An arginine on a strand of the target, a DUF1651 domain-containing protein from Synechococcus, is the landmark of this binding site. It offers a positive charge to pair with and a long side chain to lean against, and the starting nanobody uses both.

Target sequence: MQDRSDRAADASLHPHGGEGWLVNGEQELIVQFRPLGAAPQTQWVELRTFRWVRPHPPVPQSQRRMLRSSAIDAWQHMLKVGWRRCAAPVR

Starting nanobody: EVQLLESGGGLVQAGDSLRLSCAASGRTYSILAMGWFRQAPGKEREFVAAINLYRGSTYYADSVKGRFTISRDNAKNTVYLQMNSLKPEDTAIYYCAADLIAFDLRNFTVSNVHYWGQGTQVTVSS

Backbone model:
């Protein structure tokens, strides 16, 4: 019994990651991965980092850009070290 | 939470070497990159060097390439900055920094890092 592709939230929406929201409650951070462009070969992804201390709404902290391949690597690694997918926070 | 503690600063003469250490404690498994910035009096804090804790890749400011070497000891949650051939221009407070996201070390910047140490003074006399 192994981790399965359905547990990895099979990739039909975002097959390799790099788009959406990741949260780390222990670090009190949430990050939006936002591709800059619609084409599949979009080279840049913007990461928007927010401080999120409930019950308060997320507070903007920083922005960075990285190549799409680096963003996918970061996303996949972040999931391994305590980050989780989440829905976009209100506001 | 992550805490960073620098050590190894001091007063040396031009041409000397120093080795700085930064020990991380707390939830260190979440750190993707660590590195060093420095701030001279009257100047902005500037990047010096960074290392990816998982791939081991490194990135240096042009002003220190060939003279400074960043390295890691993951078992001790510690990174080091070996500073050789020191110049008076290297005089600054050196800050350790940690970033939870900077998989691409070009993003290891003052605005992006998540945790800072308190700094250690390096003074290089001519």
């Amino acid at each position: 019994m192994q981790d399965r592709s359905d547990r990895a939230a099979d990739a039909s929406l975002h097959p390799h990651g790099g788009e959406g929201w990741l949260v780390n409650g222990e670090q009190e951070l949430i990050v939006q991965f936002r591709p800059l462009g619609a084409a599949p070969q979009t080279q840049w992804v913007e990461l928007r980092t927010f401080r999120w201390v409930r019950p308060h709404p997320p507070v903007p902290q920083s922005q960075r850009r990285m190549l799409r391949s680096s963003a996918i690597d970061a996303w996949q690694h972040m999931l391994k070290v305590g980050w989780r997918r989440c829905a976009a926070p209100v506001r | 939470e992550v805490q960073l503690l620098e050590s190894g600063g001091g007063l040396v003469q031009a041409g000397d070497s120093l080795r700085l250490s930064c020990a991380a404690s707390g939830r260190t498994y979440s750190i993707l990159a660590m590195g060093w910035f420095r701030q001279a009096p009257g100047k902005e804090r500037e990047f010096v060097a960074a290392i990816n804790l998982y791939r081991g890749s490194t990135y240096y400011a042009d002003s220190v390439k060939g003279r400074f070497t960043i390295s890691r000891d993951n078992a001790k949650n510690t990174v080091y900055l070996q500073m050789n051939s020191l110049k008076p221009e290297d005089t600054a407070i050196y800050y350790c920094a940690a970033d939870l996201i900077a998989f691409d070390l070009r993003n290891f910047t003052v605005s992006n890092v998540h945790y800072w140490g308190q700094g250690t003074q390096v003074t290089v006399s001519s």

Every structure and every effect on binding here is a computed estimate, plausible perhaps, but not measured. Residues are numbered sequentially along each chain, without an antibody numbering scheme.

That arginine is target R64. In the binder's CDR3 loop, D99 forms a salt bridge with it, while I101, N107 and N112 rest against it. CDR1 meets target E26 and Q27, and all three CDR loops reach the target helix carrying D73 and H77. Each mutant is made from the running best, initially the starting nanobody.

Is binding stronger or weaker for the mutant combining L32→H, Y54→F and I101→V?

Prediction: Much weaker. Binder L32 and Y54 originally lie against target H77, and binder I101 against target V31, R64 and M78. The mutations make position 32 more polar, remove a hydroxyl at 54 and trim a carbon at 101. The mutant has no reliable placement on the target, and the loss cannot be assigned to any one change.

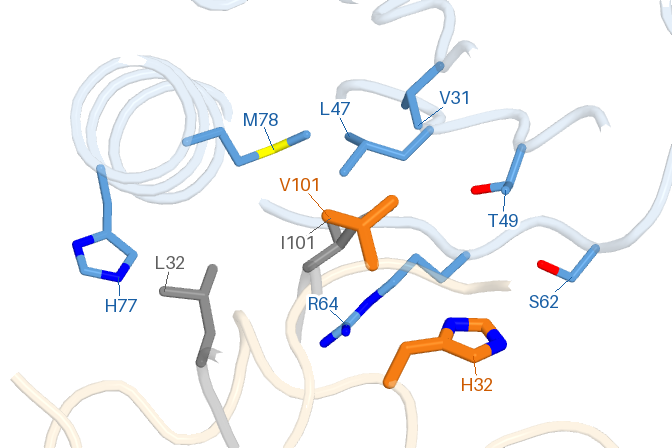
I101→V and L32→H near target V31, R64, H77 and M78, with old side chains gray, new ones orange and target residues blue. Throughout, dashed lines are the polar contacts of just the one model drawn; only those that persist from model to model count as bonds in the text.

Does the L100→S mutant gain or lose affinity compared with the running best?

Prediction: It loses affinity. Binder L100, in CDR3, nestles against target Q27 and W83, and with serine the binding position becomes uncertain. A small polar side chain probably cannot replace leucine's nonpolar surface beside the tryptophan ring.

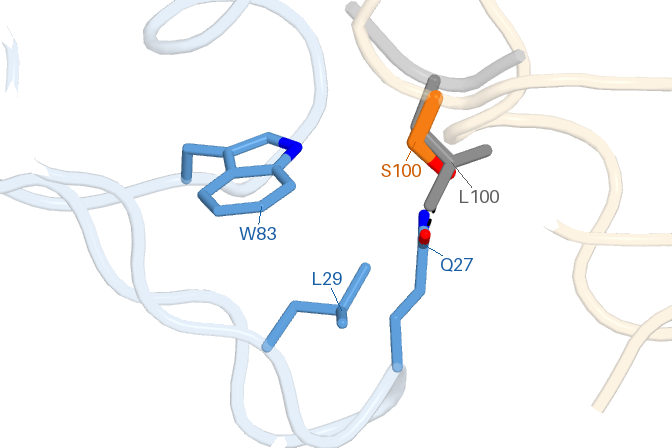
L100→S with target Q27, L29 and W83.

Would A102→I be worth keeping for binding purposes?

Prediction: No, binding declines sharply. Binder A102 only grazes target R64, yet isoleucine leaves no well-defined complex. So slight a contact does not explain the loss, though a bulky branched residue may crowd this part of CDR3.

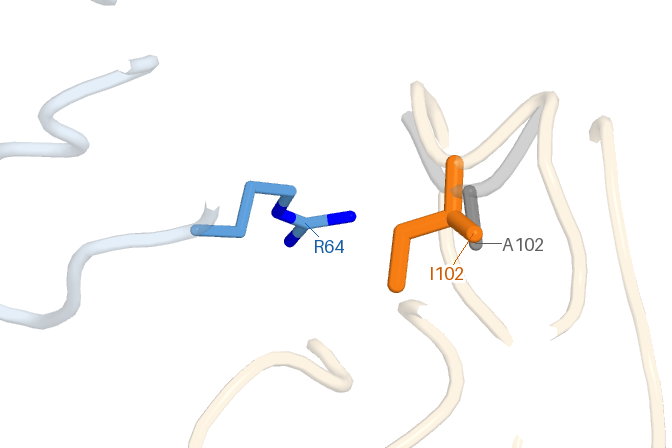
A102→I beside target R64, overlaid on the running best's pose.

Is the mutant with D99→N, D104→R and N112→D a weaker or stronger partner for the target?

Prediction: Far weaker, it appears. Binder D99 pairs with target R64, binder N112 touches that arginine and hydrogen-bonds to it through its own backbone, and binder D104 skims target M66 and S70. All three CDR3 positions change charge, and no dependable arrangement emerges to show which matters most.

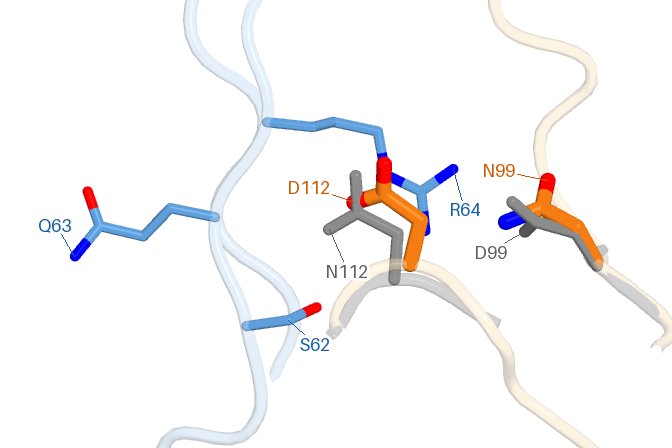
N112→D and D99→N near target S62, Q63 and R64, overlaid on the running best's pose.

With D99→P, does the binder hold the target more firmly?

Prediction: No, much less firmly. Proline cannot make the salt bridge to target R64, and it also constrains the loop's backbone. Either effect could explain why the mutant finds no convincing fit.

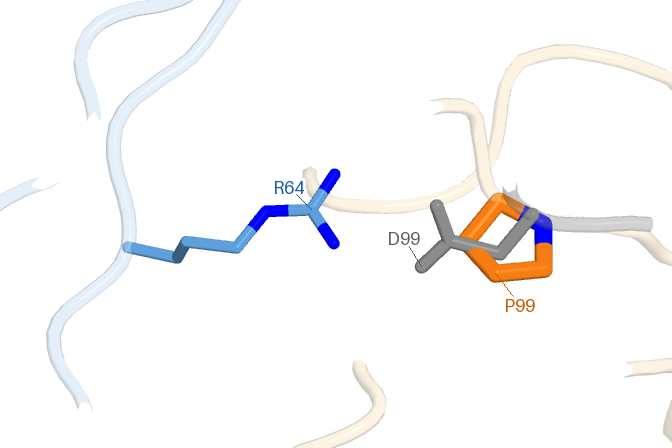
D99→P beside target R64, overlaid on the running best's pose.

Which word suits the I101→W mutant's binding: stronger or weaker?

Prediction: Weaker, by a wide margin. Binder I101 sits among target V31, R64 and M78, where tryptophan's double ring is probably too large. The resulting complex is too uncertain to read new contacts from.

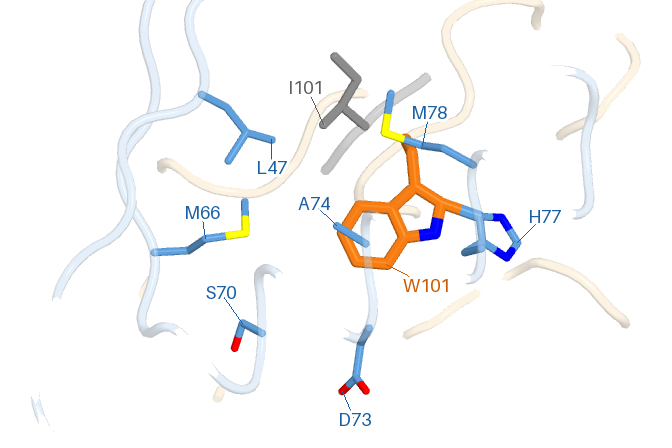
I101→W near target L47, A74, H77 and M78.

Does the mutant with D99→N alone gain or lose affinity?

Prediction: It loses a great deal, and has no trustworthy placement. Asparagine keeps roughly the shape of aspartate but lacks its charge, which points to the salt bridge with target R64 as the important feature. This mutation alone could account for the loss in the earlier triple mutant containing it.

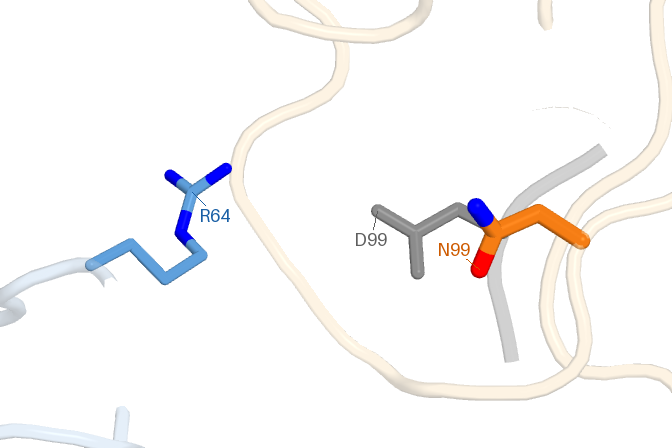
D99→N with target R64.

If I101→Q were adopted, would it help binding?

Prediction: No, binding falls steeply, and the binder's position is left unresolved. Glutamine is longer and more flexible than isoleucine and ends in an amide, which may fit poorly between target V31 and M78.

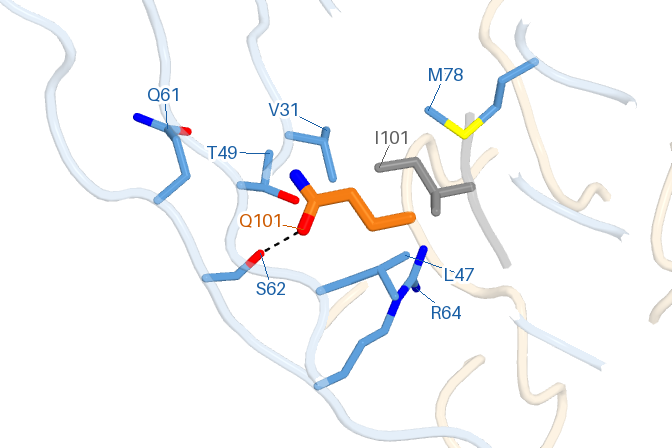
I101→Q among target V31, L47, R64 and M78.

Is the S111→T mutant a weaker or stronger partner?

Prediction: Apparently neither. Serine and threonine at this CDR3 position both merely brush target S62, so the extra methyl group seems to find little to do. The starting nanobody remains the running best.

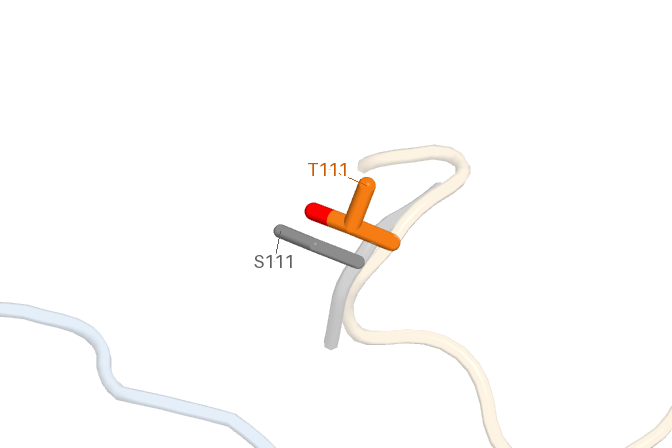
S111→T, with no target residue close enough to be drawn.

Does Y29→R give the binder a firmer hold?

Prediction: Yes, a firmer one. In CDR1, Y29 hydrogen-bonds to target E26 and leans on target V81. Arginine keeps the V81 contact and bonds instead to the backbone of target K80, while neighbouring binder S30 gains hydrogen bonds to target N24 and the V81 backbone. The benefit may come from seating the loop better at the end of the helix. Y29→R is carried forward.

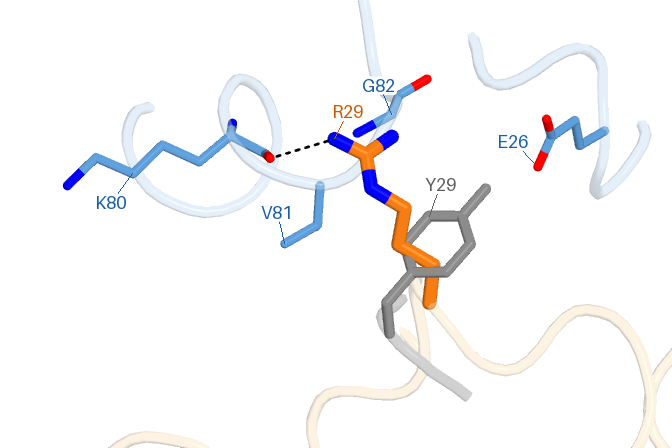
Y29→R with target E26, K80, V81 and G82.

Is binding stronger or weaker after R29→P?

Prediction: Weaker. Proline has no hydrogen-bond donor to offer the backbone of target K80 and hardly reaches target V81. Binder S30 also loses its bond to the V81 backbone, and binder L32 its contact with target H77, suggesting that the disturbance spreads along CDR1.

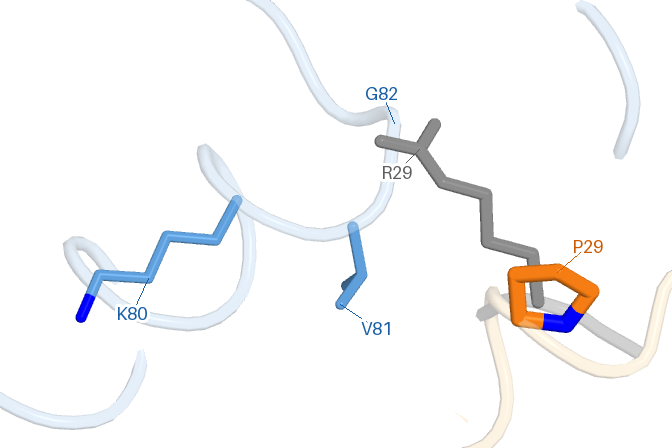
R29→P with target K80, V81 and G82.

Does the mutant carrying R29→D, S30→F and I101→Q gain or lose affinity?

Prediction: It loses heavily, and no clear binding arrangement remains. Aspartate and phenylalanine side chains cannot donate the hydrogen bonds that binder R29 and S30 make to the target backbone at K80 and V81. However, I101→Q is already damaging alone in the starting nanobody, so the cost of the CDR1 mutations is unknown.

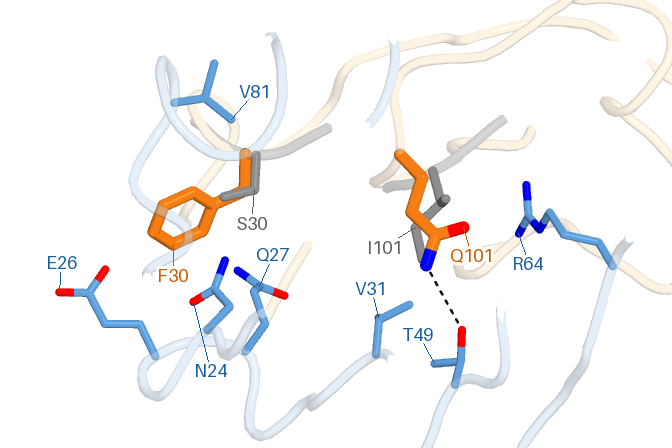
I101→Q and S30→F near target N24, Q27, V31, R64 and V81.

Is I101→V on its own worth keeping?

Prediction: Not especially; binding barely changes. Valine touches target R64 and M78 just as isoleucine does in the running best. Both are compact and branch at the beta carbon, next to the backbone, so that shape may matter more than the extra carbon. Isoleucine stays.

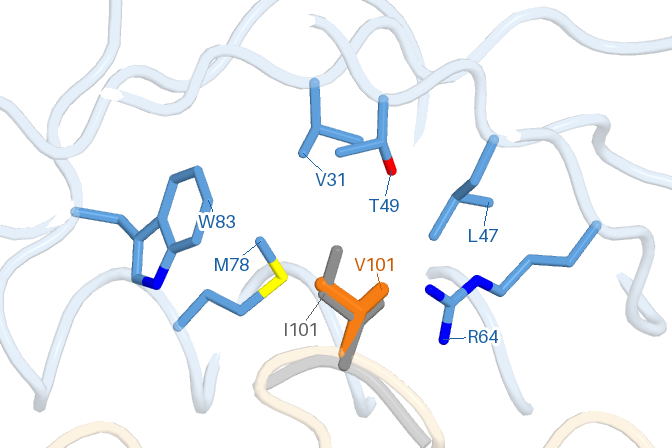
I101→V among target V31, L47, R64 and M78.

Do Y54→I, D99→M and F103→Y together make a weaker or stronger partner?

Prediction: A far weaker one, it appears, with no secure placement. In the running best, binder Y54 meets target H77, and binder F103 meets target D73 and A74. Removing the charge that pairs with target R64 is a likely cause, given the other mutations at binder position 99, but the changes at 54 and 103 may contribute.

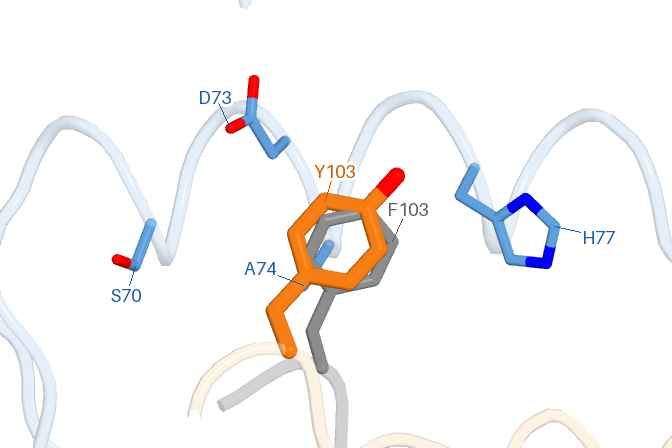
F103→Y near target S70, D73, A74 and H77, overlaid on the running best's pose.

With F103→W, is the target held more firmly?

Prediction: Yes, more firmly. Phenylalanine covers target D73 and A74, whereas tryptophan also reaches S70 and H77, spanning successive turns of the helix. Binder R55 loses its salt bridge to target D73, and binder I101 trades target M78 for T49, but the broader ring contact apparently outweighs any cost. F103→W joins Y29→R in the running best.

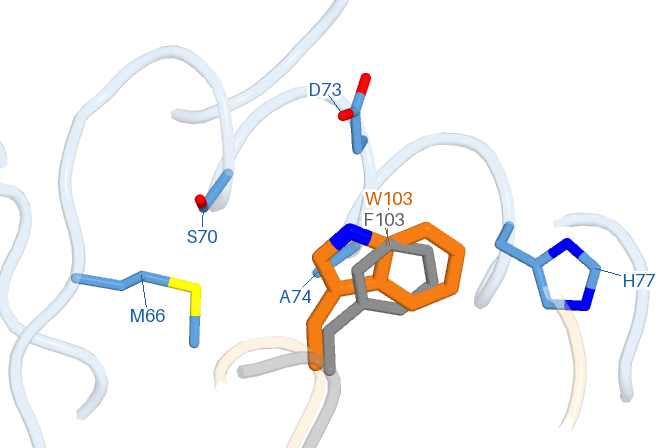
F103→W with target M66, S70, D73, A74 and H77.

Stronger or weaker: which describes binding with R27→K, Y54→I and I101→T?

Prediction: Weaker. Binder K27 engages target E26 and Q27, which arginine only grazes. At binder position 101, threonine exchanges packing against target T49 and R64 for contacts with L47 and M78 and a hydrogen bond to R64. Binder I54 keeps target H77 but loses the tyrosine's contact with V81. That loss might matter, but with gains elsewhere the contacts do not readily explain the decline.

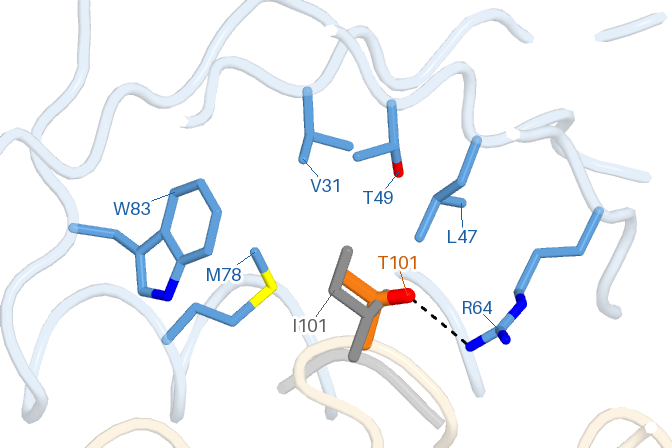
I101→T among target L47, T49, R64 and M78.

Does the mutant with I101→T, F108→V and H114→N gain or lose affinity compared with the running best?

Prediction: It gains affinity. Binder T101 again touches target L47 and M78 and hydrogen-bonds to R64, plausibly because it combines a compact branched shape with a hydroxyl. Binder V108 grazes target R64, where phenylalanine has no steady contact, and binder N114 stays at the fringe near target L29.

Elsewhere, binder W103 gains a hydrogen bond to target D73. Binder N107 swaps its packing against target R64 for a backbone hydrogen bond, while binder N112 loses its own bond to that residue. None of these three mutations is tested alone, so the credit belongs to the set, and all are kept.

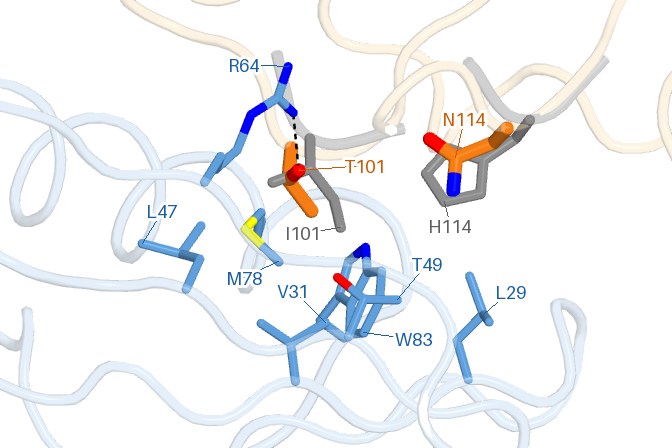
I101→T and H114→N near target L29, L47, R64 and M78.

Would R27→K, Y54→I and R106→W be worth adopting together?

Prediction: No, binding declines severely, leaving no reliable complex. In the running best, the backbone of binder R27 bonds to target Q27, binder Y54 rests on target V81, and binder R106 has no lasting target contact. R27→K and Y54→I also appear together in an earlier losing mutant, which makes them suspect, but tryptophan at 106 could equally disturb CDR3.

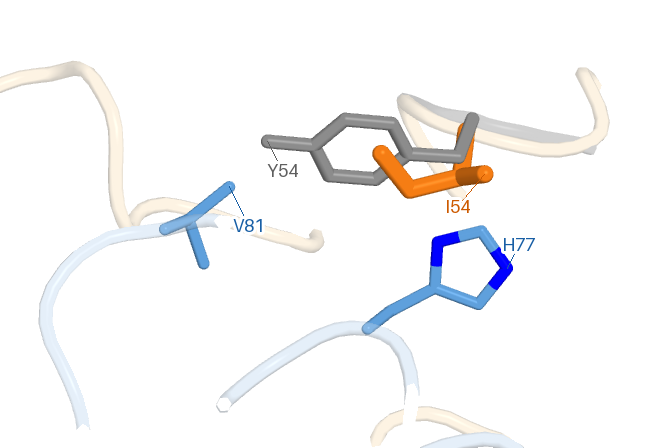
Y54→I near target H77 and V81, overlaid on the running best's pose.

The best design overall carries Y29→R, I101→T, F103→W, F108→V and H114→N. It is predicted to bind far better than the starting nanobody, with a confidently modelled interface in which binder R29 now forms a salt bridge with target E26.

Final sequence: EVQLLESGGGLVQAGDSLRLSCAASGRTRSILAMGWFRQAPGKEREFVAAINLYRGSTYYADSVKGRFTISRDNAKNTVYLQMNSLKPEDTAIYYCAADLTAWDLRNVTVSNVNYWGQGTQVTVSS

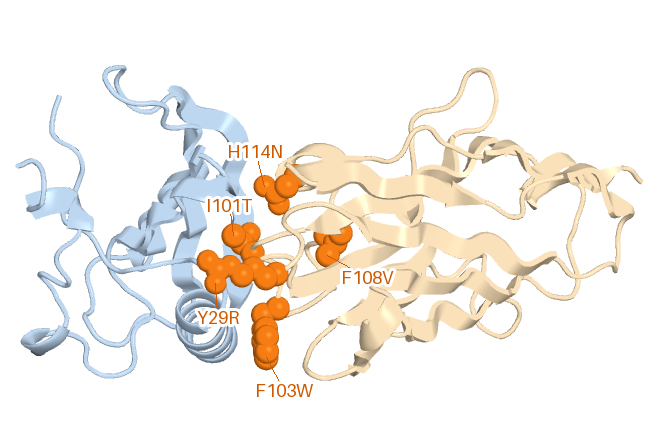
The whole final complex, with the target pale blue, the binder pale orange and side chains that differ from the start as orange spheres.

The predictions favor a binder built around target R64, with a negatively charged aspartate at binder position 99 and a compact, beta-branched residue at 101. Isoleucine and valine serve about equally there, and threonine belongs to the best combination. The predictions also favor tryptophan at 103 along the target helix from S70 to H77, leucine at 100 against target Q27 and W83, and arginine at 29 beside serine at 30, supplying polar contacts around target N24, E26 and V81.

They disfavor removing the charge at binder position 99, placing tryptophan or glutamine at 101, and introducing serine at 100, isoleucine at 102 or proline at 29. Keeping tyrosine at 54 also looks prudent, although every mutant that replaces it carries other mutations too.